Biochemist: The target is a DUF1318 domain-containing protein from Robiginitomaculum sp., with this sequence: MMKLATKFTSAVLALSLSVGGFALSASYASVAMAQTTSSKAIVDQAKTDNLVGERIDGYLALVNANAPAHVQAAVNEINIRRKSVYTKLARSGGTEVAVIARLSGEKLIAKAAPSTKIMGDDGVWRTR

The starting binder is a nanobody: EVQLVESGGGLVQAGGSLRLSCVASGITLKNKSLAWYRQPPGNERDWVATIYKKLSMDADSVKGRFTVSRDNAKNTLYLQMNSLEPEDTATYYCWDRERKIWGQGTLVTVSS

Computed backbone of the complex, before any changes:
Amino acid sequence: MMKLATKFTSAVLALSLSVGGFALSASYASVAMAQTTSSKAIVDQAKTDNLVGERIDGYLALVNANAPAHVQAAVNEINIRRKSVYTKLARSGGTEVAVIARLSGEKLIAKAAPSTKIMGDDGVWRTR
Amino acid sequence: EVQLVESGGGLVQAGGSLRLSCVASGITLKNKSLAWYRQPPGNERDWVATIYKKLSMDADSVKGRFTVSRDNAKNTLYLQMNSLEPEDTATYYCWDRERKIWGQGTLVTVSS
């Protein structure tokens, strides 16, 4: 008897009840899957699909301006979160947000998967 | 001509320390984005640390053990490596991102 399966079942039922029963009778599994999709997951897939890339200045950007709206929204959300982190680090380090963001961009580009689109100082997209 | 020349590599026992230097000629290092990379035997080059302005950031694998610094008066980039482990064995390179210039590398071997 696996405790993990029991927790999974209980968590799914709790989520179903908290959503108030809307559309749960017909496709609650699909709604639950959509609700658990995170901006990180959307961006990770979009990087694999070459829709999103890493800039040296520490922020994500759309490689193609015609990217789906949910990809744009995920990029915007993650950039807001990144800026918040960079701001806290800049205060702690007695420096500007842009300096922290650039250093983080260097790290993020260096760690990116080989197929990832990256943008350096010249503003040109390249495959890593 | 612009050159980056690394030195300070060698053989060291696990738990030991080394300090690598990268001396630049033909370019001033002040305010440049400068990095250390390493290439373990049979592997790709891996990012180690970057210094930009007065601050730096490092790879998680070396956090707390390695420190990058810069001496603008000597036009030199440093990598202080402490608590060395066999997995730190690699050729270490300095890198100037703006000019896209690598140094020749210095070999660090960490024995058990």
């Amino acid at each position: 008897m696996m405790k993990l399966a029991t927790k999974f079942t209980s968590a799914v039922l709790a989520l179903s009840l908290s959503v108030g029963g809307f559309a749960l009778s017909a496709s609650y599994a699909s709604v639950a899957m959509a609700q658990t999709t995170s901006s990180k997951a959307i961006v990770d897939q979009a990087k694999t699909d070459n829709l999103v890339g890493e800039r040296i200045d520490g922020y994500l950007a759309l490689v193609n301006a015609n990217a789906p709206a949910h990809v744009q929204a995920a990029v915007n959300e993650i950039n807001i979160r990144r800026k918040s982190v960079y701001t806290k680090l800049a205060r702690s380090g007695g420096t500007e947000v842009a300096v922290i963001a650039r250093l983080s961009g260097e790290k993020l580009i260096a760690k990116a998967a080989p197929s990832t689109k990256i943008m350096g100082d010249d503003g040109v997209w390249r495959t890593r | 001509e612009v050159q980056l020349v690394e030195s300070g590599g060698g053989l060291v026992q696990a738990g030991g320390s080394l300090r690598l230097s990268c001396v630049a000629s033909g370019i001033t290092l002040k305010n440049k984005s400068l990095a250390w990379y390493r290439q373990p035997p049979g592997n790709e080059r891996d990012w180690v640390a970057t210094i930009y302005k007065k601050l730096s950031m490092d790879a998680d694998s070396v956090k707390g053990r390695f420190t990058v610094s810069r001496d603008n008066a000597k036009n030199t980039l440093y990598l202080q490596m402490n608590s060395l482990e066999p997995e730190d064995t690699a050729t270490y390179y300095c890198w100037d991102r703006e000019r896209k210039i690598w140094g020749q590398g210095t070999l660090v071997t960490v024995s058990s």

Where do they meet?

Structural biologist: Mainly along a helical stretch of the target, where hydrophobic Val99 and Leu103 lie among charged Arg102, Glu106, Lys107 and Lys111. The nanobody uses its CDR loops and part of its framework. Numbering is sequential along each chain, not by an antibody scheme. All structures and binding effects here are computed, not measured.

Biochemist: What does p.Tyr52Trp do in CDR2?

Structural biologist: Binder Tyr52 rests against target Arg102 and Leu103. The mutation is expected to hurt badly, and no reliable pose emerges. The larger ring may not fit in this arrangement.

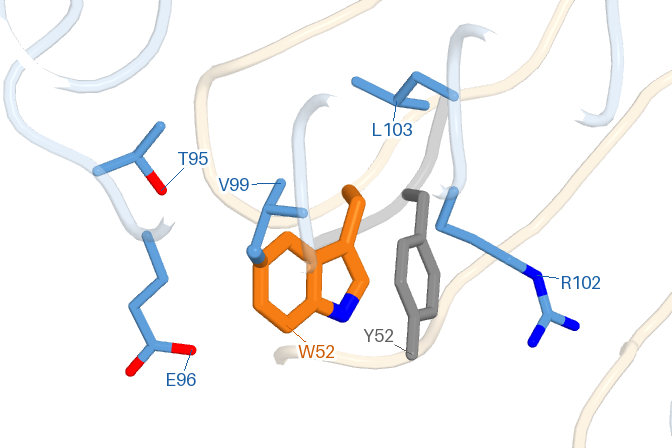
The p.Tyr52Trp site near target Val99, Arg102 and Leu103, with the old side chain gray, the new one orange and target residues blue. Only one of the repeated predictions is pictured each time, with dashes for its possible hydrogen bonds; the text counts only contacts that most of the models share.

Biochemist: And p.Ser33Ile, in CDR1?

Structural biologist: Binder Ser33 hydrogen-bonds to target Glu106. Replacing it is expected to help, so this mutant becomes the parent sequence, the best so far and the basis for comparison. The pose shifts and Ile33 lies against target Arg102, probably suiting its hydrocarbon stem. Binder Tyr37 now hydrogen-bonds to Glu106, and binder Arg97 to the target backbone at Ile56 and Arg102, though CDR2 gives up some packing.

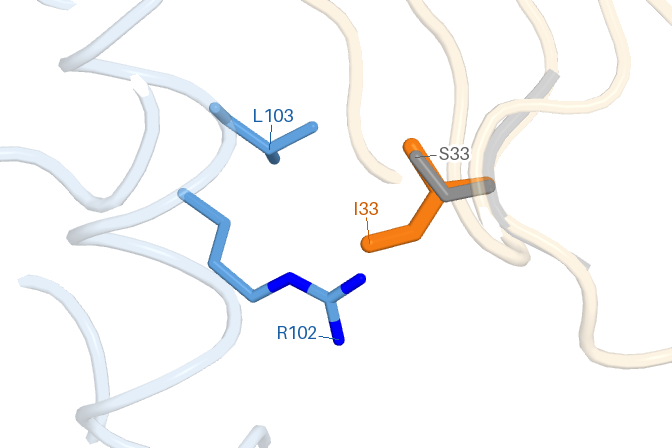
p.Ser33Ile beside target Arg102 and Leu103, with the old binder laid onto the new pose.

Biochemist: How about p.Lys54Phe + p.Met57Phe?

Structural biologist: In CDR2, Lys54 has no lasting partner, while Met57 touches target Leu103 and Ser104. The pair is expected to hurt severely, leaving no dependable complex. A rigid ring might fit poorly where flexible methionine sat, but either mutation could be responsible.

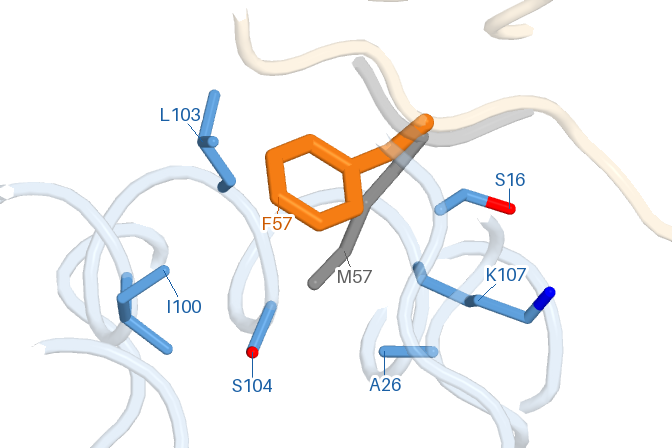
p.Met57Phe overlaid on the earlier pose, near target Leu103, Ser104 and Lys107.

Biochemist: What comes of p.Tyr52Trp + p.Leu55Met?

Structural biologist: Binder Tyr52 now contacts target Val99 and Leu103, and binder Leu55 contacts target Thr95. Together the mutations are expected to help, and both enter the parent sequence. The pose shifts: Trp52 meets Val99 and Arg102, and Met55 spans Thr95, Val99 and Ile100. Binder Lys53 gains a salt bridge to target Glu96, while some hydrogen bonds to Glu106 go. Wider hydrophobic coverage may explain the gain, though neither mutation is isolated. Tryptophan's earlier setback evidently depends on context.

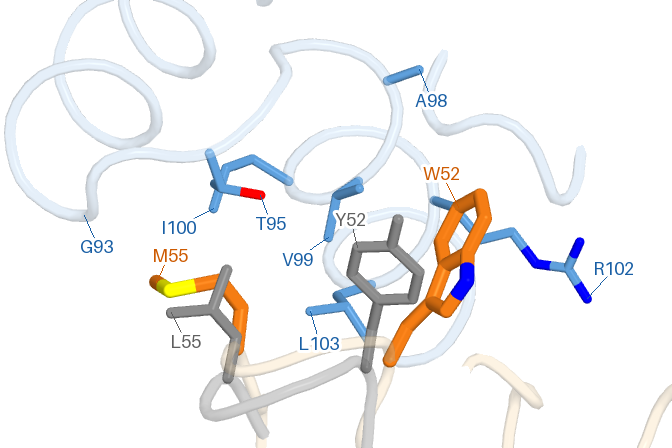
p.Tyr52Trp + p.Leu55Met among target Thr95, Val99, Ile100 and Arg102.

Biochemist: Then p.Trp52Asp + p.Lys53Ile?

Structural biologist: Binder Trp52 leans on target Val99 and Arg102; binder Lys53 touches Val99 and pairs with Glu96. This combination is expected to hurt. Asp52 forms a salt bridge with Arg102 and both new residues still reach Val99, but the Glu96 bridge is gone. The new charge pair perhaps cannot repay losing both that bridge and the ring.

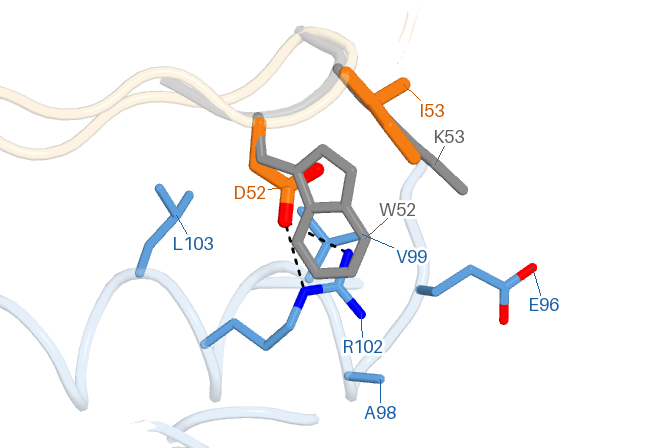
p.Trp52Asp + p.Lys53Ile with target Glu96, Val99, Arg102 and Leu103.

Biochemist: What about p.Trp52Tyr + p.Met57Phe?

Structural biologist: Binder Trp52 covers target Val99 and Arg102, and binder Met57 covers Leu103 and Ser104. The mutations are expected to hurt greatly, with no trustworthy pose. Tyrosine has served at 52 before, so suspicion falls on Phe57, now in a second such mutant, although never alone.

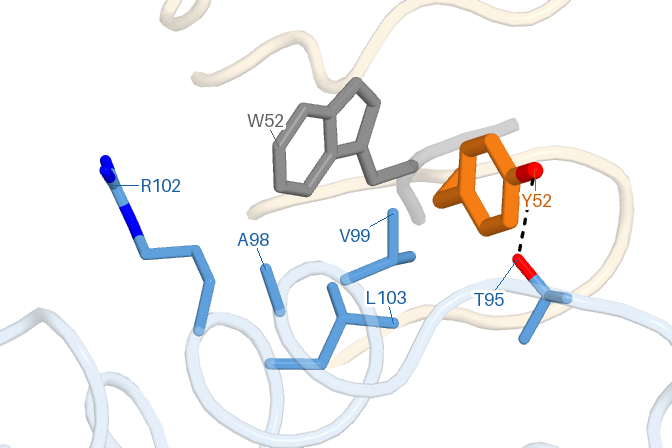
p.Trp52Tyr near target Val99, Arg102 and Leu103.

Biochemist: How does p.Lys54Arg + p.Arg97Tyr fare?

Structural biologist: Binder Lys54 now hydrogen-bonds to the backbone of target Gly93 and Gly94. Arg97, in CDR3, forms a salt bridge with target Glu106, despite the like charge of target Arg102 nearby. The pair is expected to hurt a great deal, and the binder finds no convincing placement. Losing that bridge is a plausible cause, but Arg54 confounds the reading.

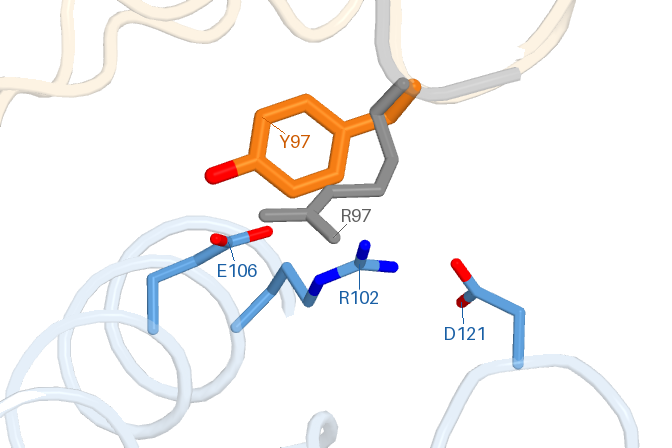
p.Arg97Tyr overlaid on the earlier pose, with target Arg102, Glu106 and Asp121.

Biochemist: And p.Arg97Tyr by itself?

Structural biologist: It removes the same bridge to target Glu106, along with the repulsion from Arg102. Even alone it is expected to hurt badly, again without a reliable pose. The attraction apparently outweighs the repulsion.

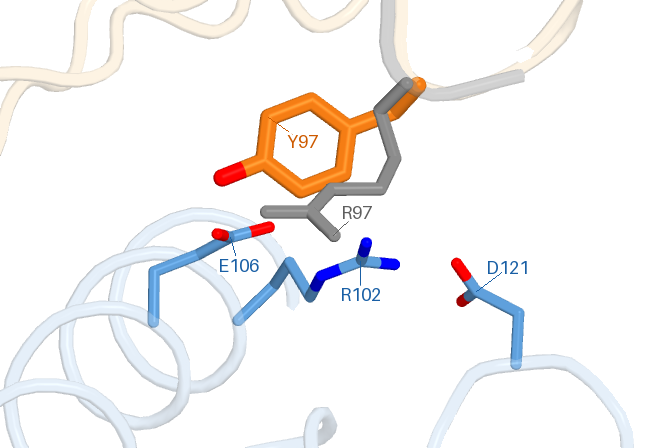
The single mutation p.Arg97Tyr on the earlier pose, beside target Arg102, Glu106 and Asp121.

Biochemist: What happens with p.Thr50Glu?

Structural biologist: Thr50, in CDR2, sits against target Leu103 and Glu106. Glutamate there is expected to hurt sharply, and no credible complex forms. A negative charge between a hydrophobic side chain and another carboxylate is probably both poorly solvated and repelled.

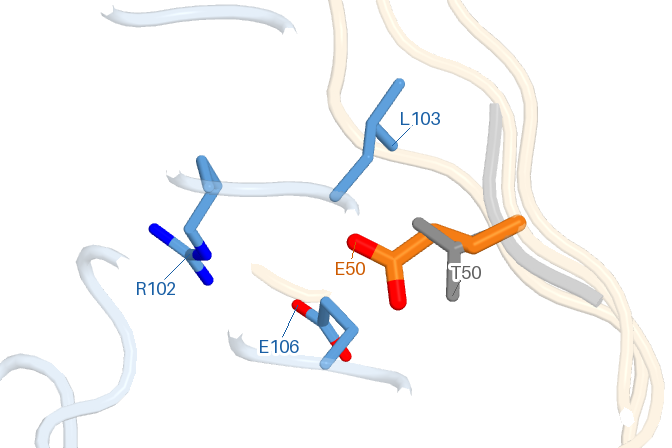
p.Thr50Glu overlaid on the earlier pose, near target Leu103 and Glu106.

Biochemist: And p.Trp52Leu + p.Asp58Arg?

Structural biologist: Binder Trp52 contacts target Val99 and Arg102, while the backbone of binder Asp58 hydrogen-bonds to target Lys107. This mutant is expected to hurt binding severely; its pose is unresolved. A backbone bond could survive substitution, but arginine brings positive charge toward Lys107, and leucine offers less surface than tryptophan. Either might matter.

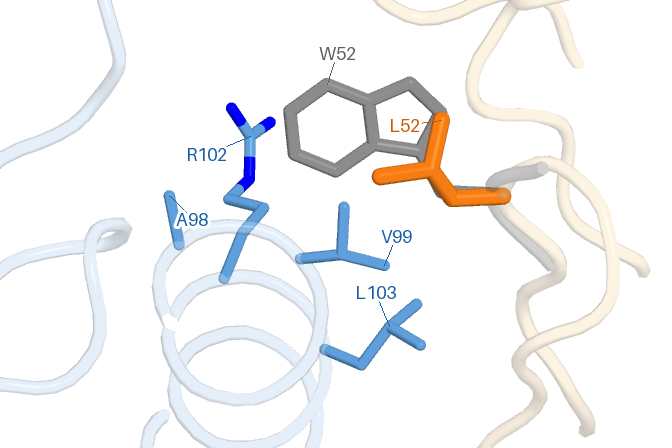
p.Trp52Leu overlaid on the earlier pose, with target Val99, Arg102 and Leu103.

Biochemist: What of p.Ile33Trp + p.Arg97His?

Structural biologist: Binder Ile33 touches target Arg102, and binder Arg97 pairs with Glu106. Changing both is expected to hurt heavily, with no dependable pose. Histidine is shorter and mostly neutral, so it probably cannot keep the salt bridge, and tryptophan may crowd Arg102.

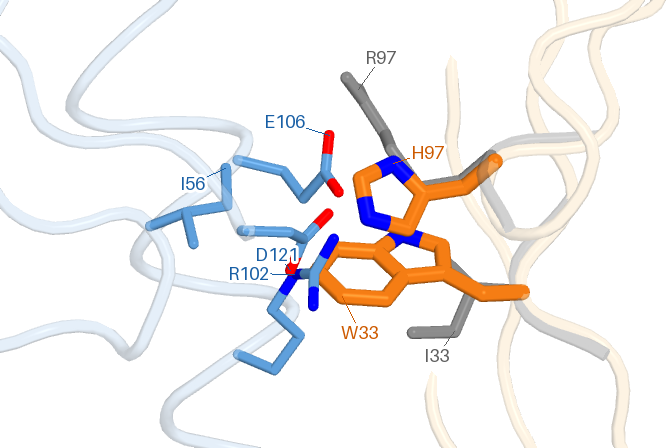
p.Ile33Trp + p.Arg97His on the earlier pose, among target Ile56, Arg102, Glu106 and Asp121.

Biochemist: How about p.Ile51Leu + p.Arg97Tyr?

Structural biologist: Ile51, in CDR2, only grazes target Leu103; binder Arg97 holds its bridge to Glu106. The pair is expected to hurt, though less than Tyr97 alone. The binder adopts a different pose, with Tyr97 against target Val99, Arg102 and Leu103 and hydrogen-bonded to Glu106. Leu51 makes no stable contact, so the contacts don't explain how it softens the loss.

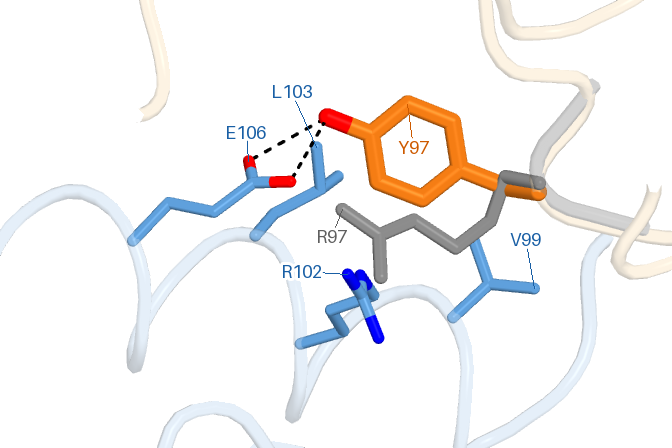
p.Arg97Tyr with target Val99, Arg102, Leu103 and Glu106, the old binder laid onto the new pose.

Biochemist: What does p.Thr50Asn + p.Ile51Trp do?

Structural biologist: Binder Thr50 lies against target Leu103 and Glu106, and binder Ile51 just brushes Leu103. These mutations are expected to help, and the mutant becomes the parent sequence. Asn50 hydrogen-bonds to Glu106 and the Leu103 backbone, while Trp51 stays marginal. Binder Arg97 gains contact with target Ile56, and the Lys53 bridge to target Glu96 disappears. A neutral amide can donate hydrogen bonds where glutamate cannot, which suggests a role for Asn50, but Trp51 may contribute.

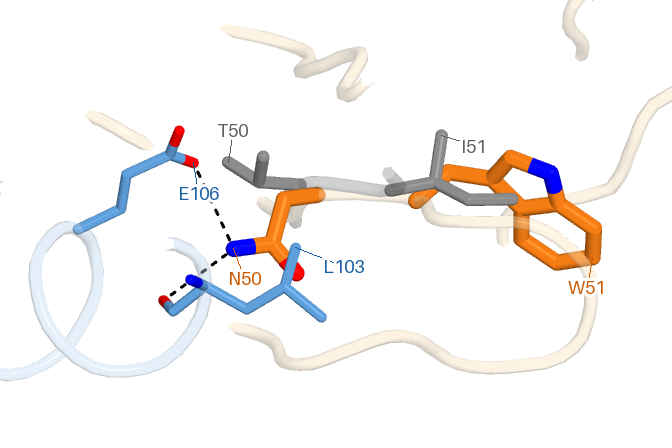
p.Thr50Asn + p.Ile51Trp beside target Leu103 and Glu106.

Biochemist: And p.Trp51Tyr + p.Trp52Tyr?

Structural biologist: Binder Trp51 hardly reaches target Leu103. Binder Trp52 now rests on Val99 and Leu103 and hydrogen-bonds to Thr95. The two tyrosines are expected to help, and both pass into the parent sequence. Tyr52 keeps the packing without the hydrogen bond, and Tyr51 has no steady partner. Smaller rings might let the loop settle better, but the contacts show no clear reason.

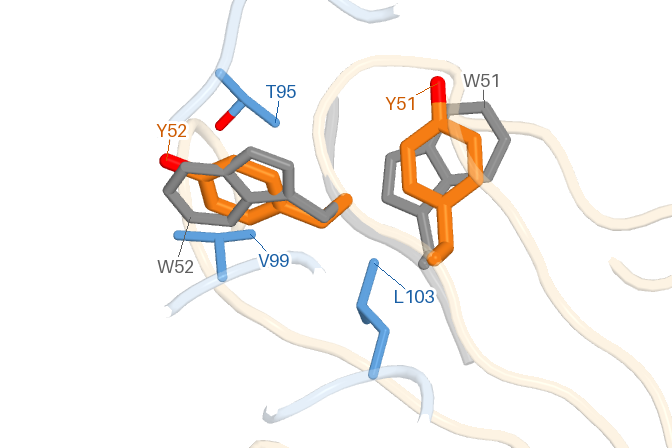
p.Trp51Tyr + p.Trp52Tyr near target Thr95, Val99 and Leu103.

Biochemist: What about p.Ile33Val + p.Lys100Gly?

Structural biologist: Binder Ile33 contacts target Arg102 and Leu103, while Lys100 in CDR3 has no persistent contact. The change is expected to hurt. The pose shifts, Val33 touches Glu106 instead, and Gly100 remains uninvolved. Binder Met55 loses target Ile100, and binder Asp60 loses its bridge to target Lys107. Valine may be too short to hold the arrangement, or glycine may loosen CDR3.

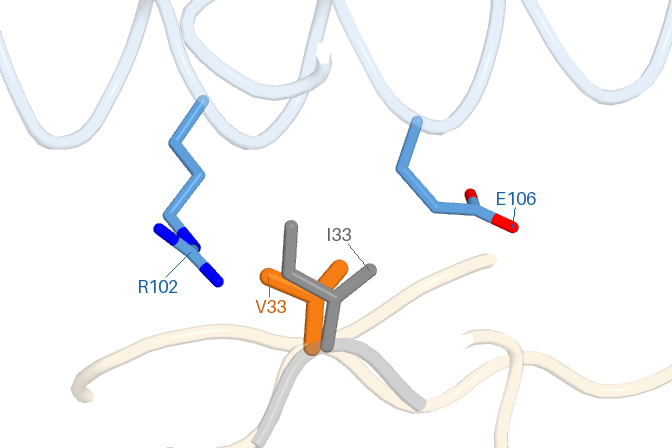
p.Ile33Val with target Arg102 and Glu106, the old binder laid onto the new pose.

Biochemist: How does p.Tyr52Leu + p.Arg97Lys turn out?

Structural biologist: Binder Tyr52 sits on target Val99 and Leu103. Binder Arg97 now bridges to target Glu106 and Asp121 and hydrogen-bonds to the backbone of Ile56 and Arg102. The pair is expected to hurt greatly, leaving no credible pose. Lysine keeps the charge but probably cannot reach as many partners as arginine's branched tip. The missing ring at 52 could matter too.

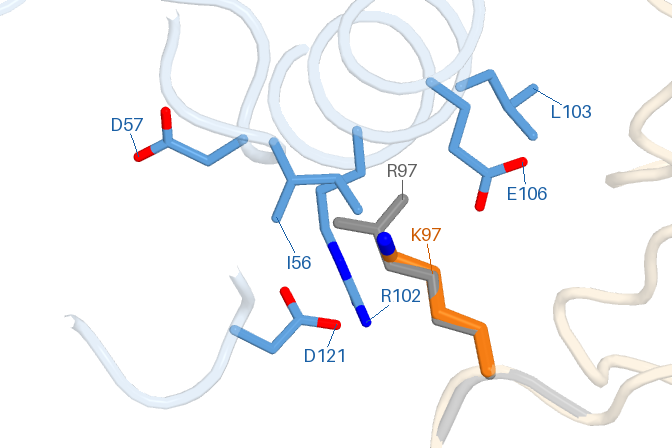
p.Arg97Lys on the earlier pose, among target Ile56, Arg102, Glu106 and Asp121.

Biochemist: And p.Tyr52Thr + p.Arg97Gly?

Structural biologist: The same binder residues change: the ring on target Val99 and Leu103, and the arginine linking Glu106 and Asp121. Shrinking both is expected to hurt severely, and no reliable complex appears. Presumably too little remains for either packing or charge pairing.

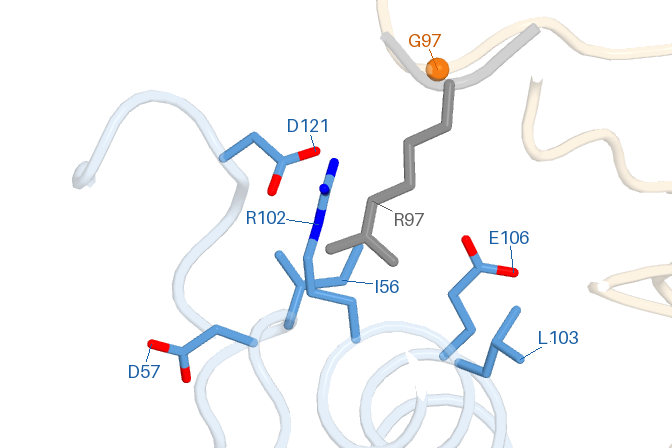
p.Arg97Gly on the earlier pose, with target Ile56, Arg102, Glu106 and Asp121.

Biochemist: Which design comes out best overall?

Structural biologist: The one carrying p.Ser33Ile + p.Thr50Asn + p.Ile51Tyr + p.Leu55Met relative to the start, with position 52 back at tyrosine. Its modelled interface is confident, and it is predicted to bind far better than the starting nanobody.

Its sequence is: EVQLVESGGGLVQAGGSLRLSCVASGITLKNKILAWYRQPPGNERDWVANYYKKMSMDADSVKGRFTVSRDNAKNTLYLQMNSLEPEDTATYYCWDRERKIWGQGTLVTVSS

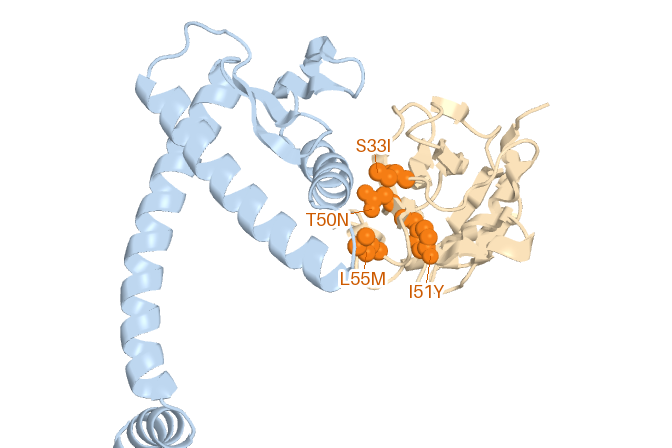
The whole final complex, target pale blue and binder pale orange, with side chains that differ from the start as orange spheres.

Biochemist: So what does this target want from a binder?

Structural biologist: The predictions favor hydrophobic coverage of its helix, edged with complementary polar groups. On the binder, that means isoleucine at 33 against target Arg102 and Leu103, an aromatic ring at 52 on Val99 and Leu103, and flexible methionines at 55 and 57, reaching Thr95, Ile100, Leu103 and Ser104. Tyrosine or tryptophan can serve at 52, depending on the neighbors.

Target Glu106 is best met by hydrogen-bond donors, here binder Asn50 and framework Trp47, and by binder Arg97, which also pairs with target Asp121. Binder acids answer the target's positive charges, Asp60 with Lys107 and Lys111 and Glu98 with Arg102, though neither is tested by mutation.

The predictions argue against an acid at binder position 50, and every mutant lacking Arg97 fares worse. Phenylalanine at 57, arginine at 58 and nonaromatic residues at 52 also look unfavorable, with less certainty because each appears only alongside another mutation.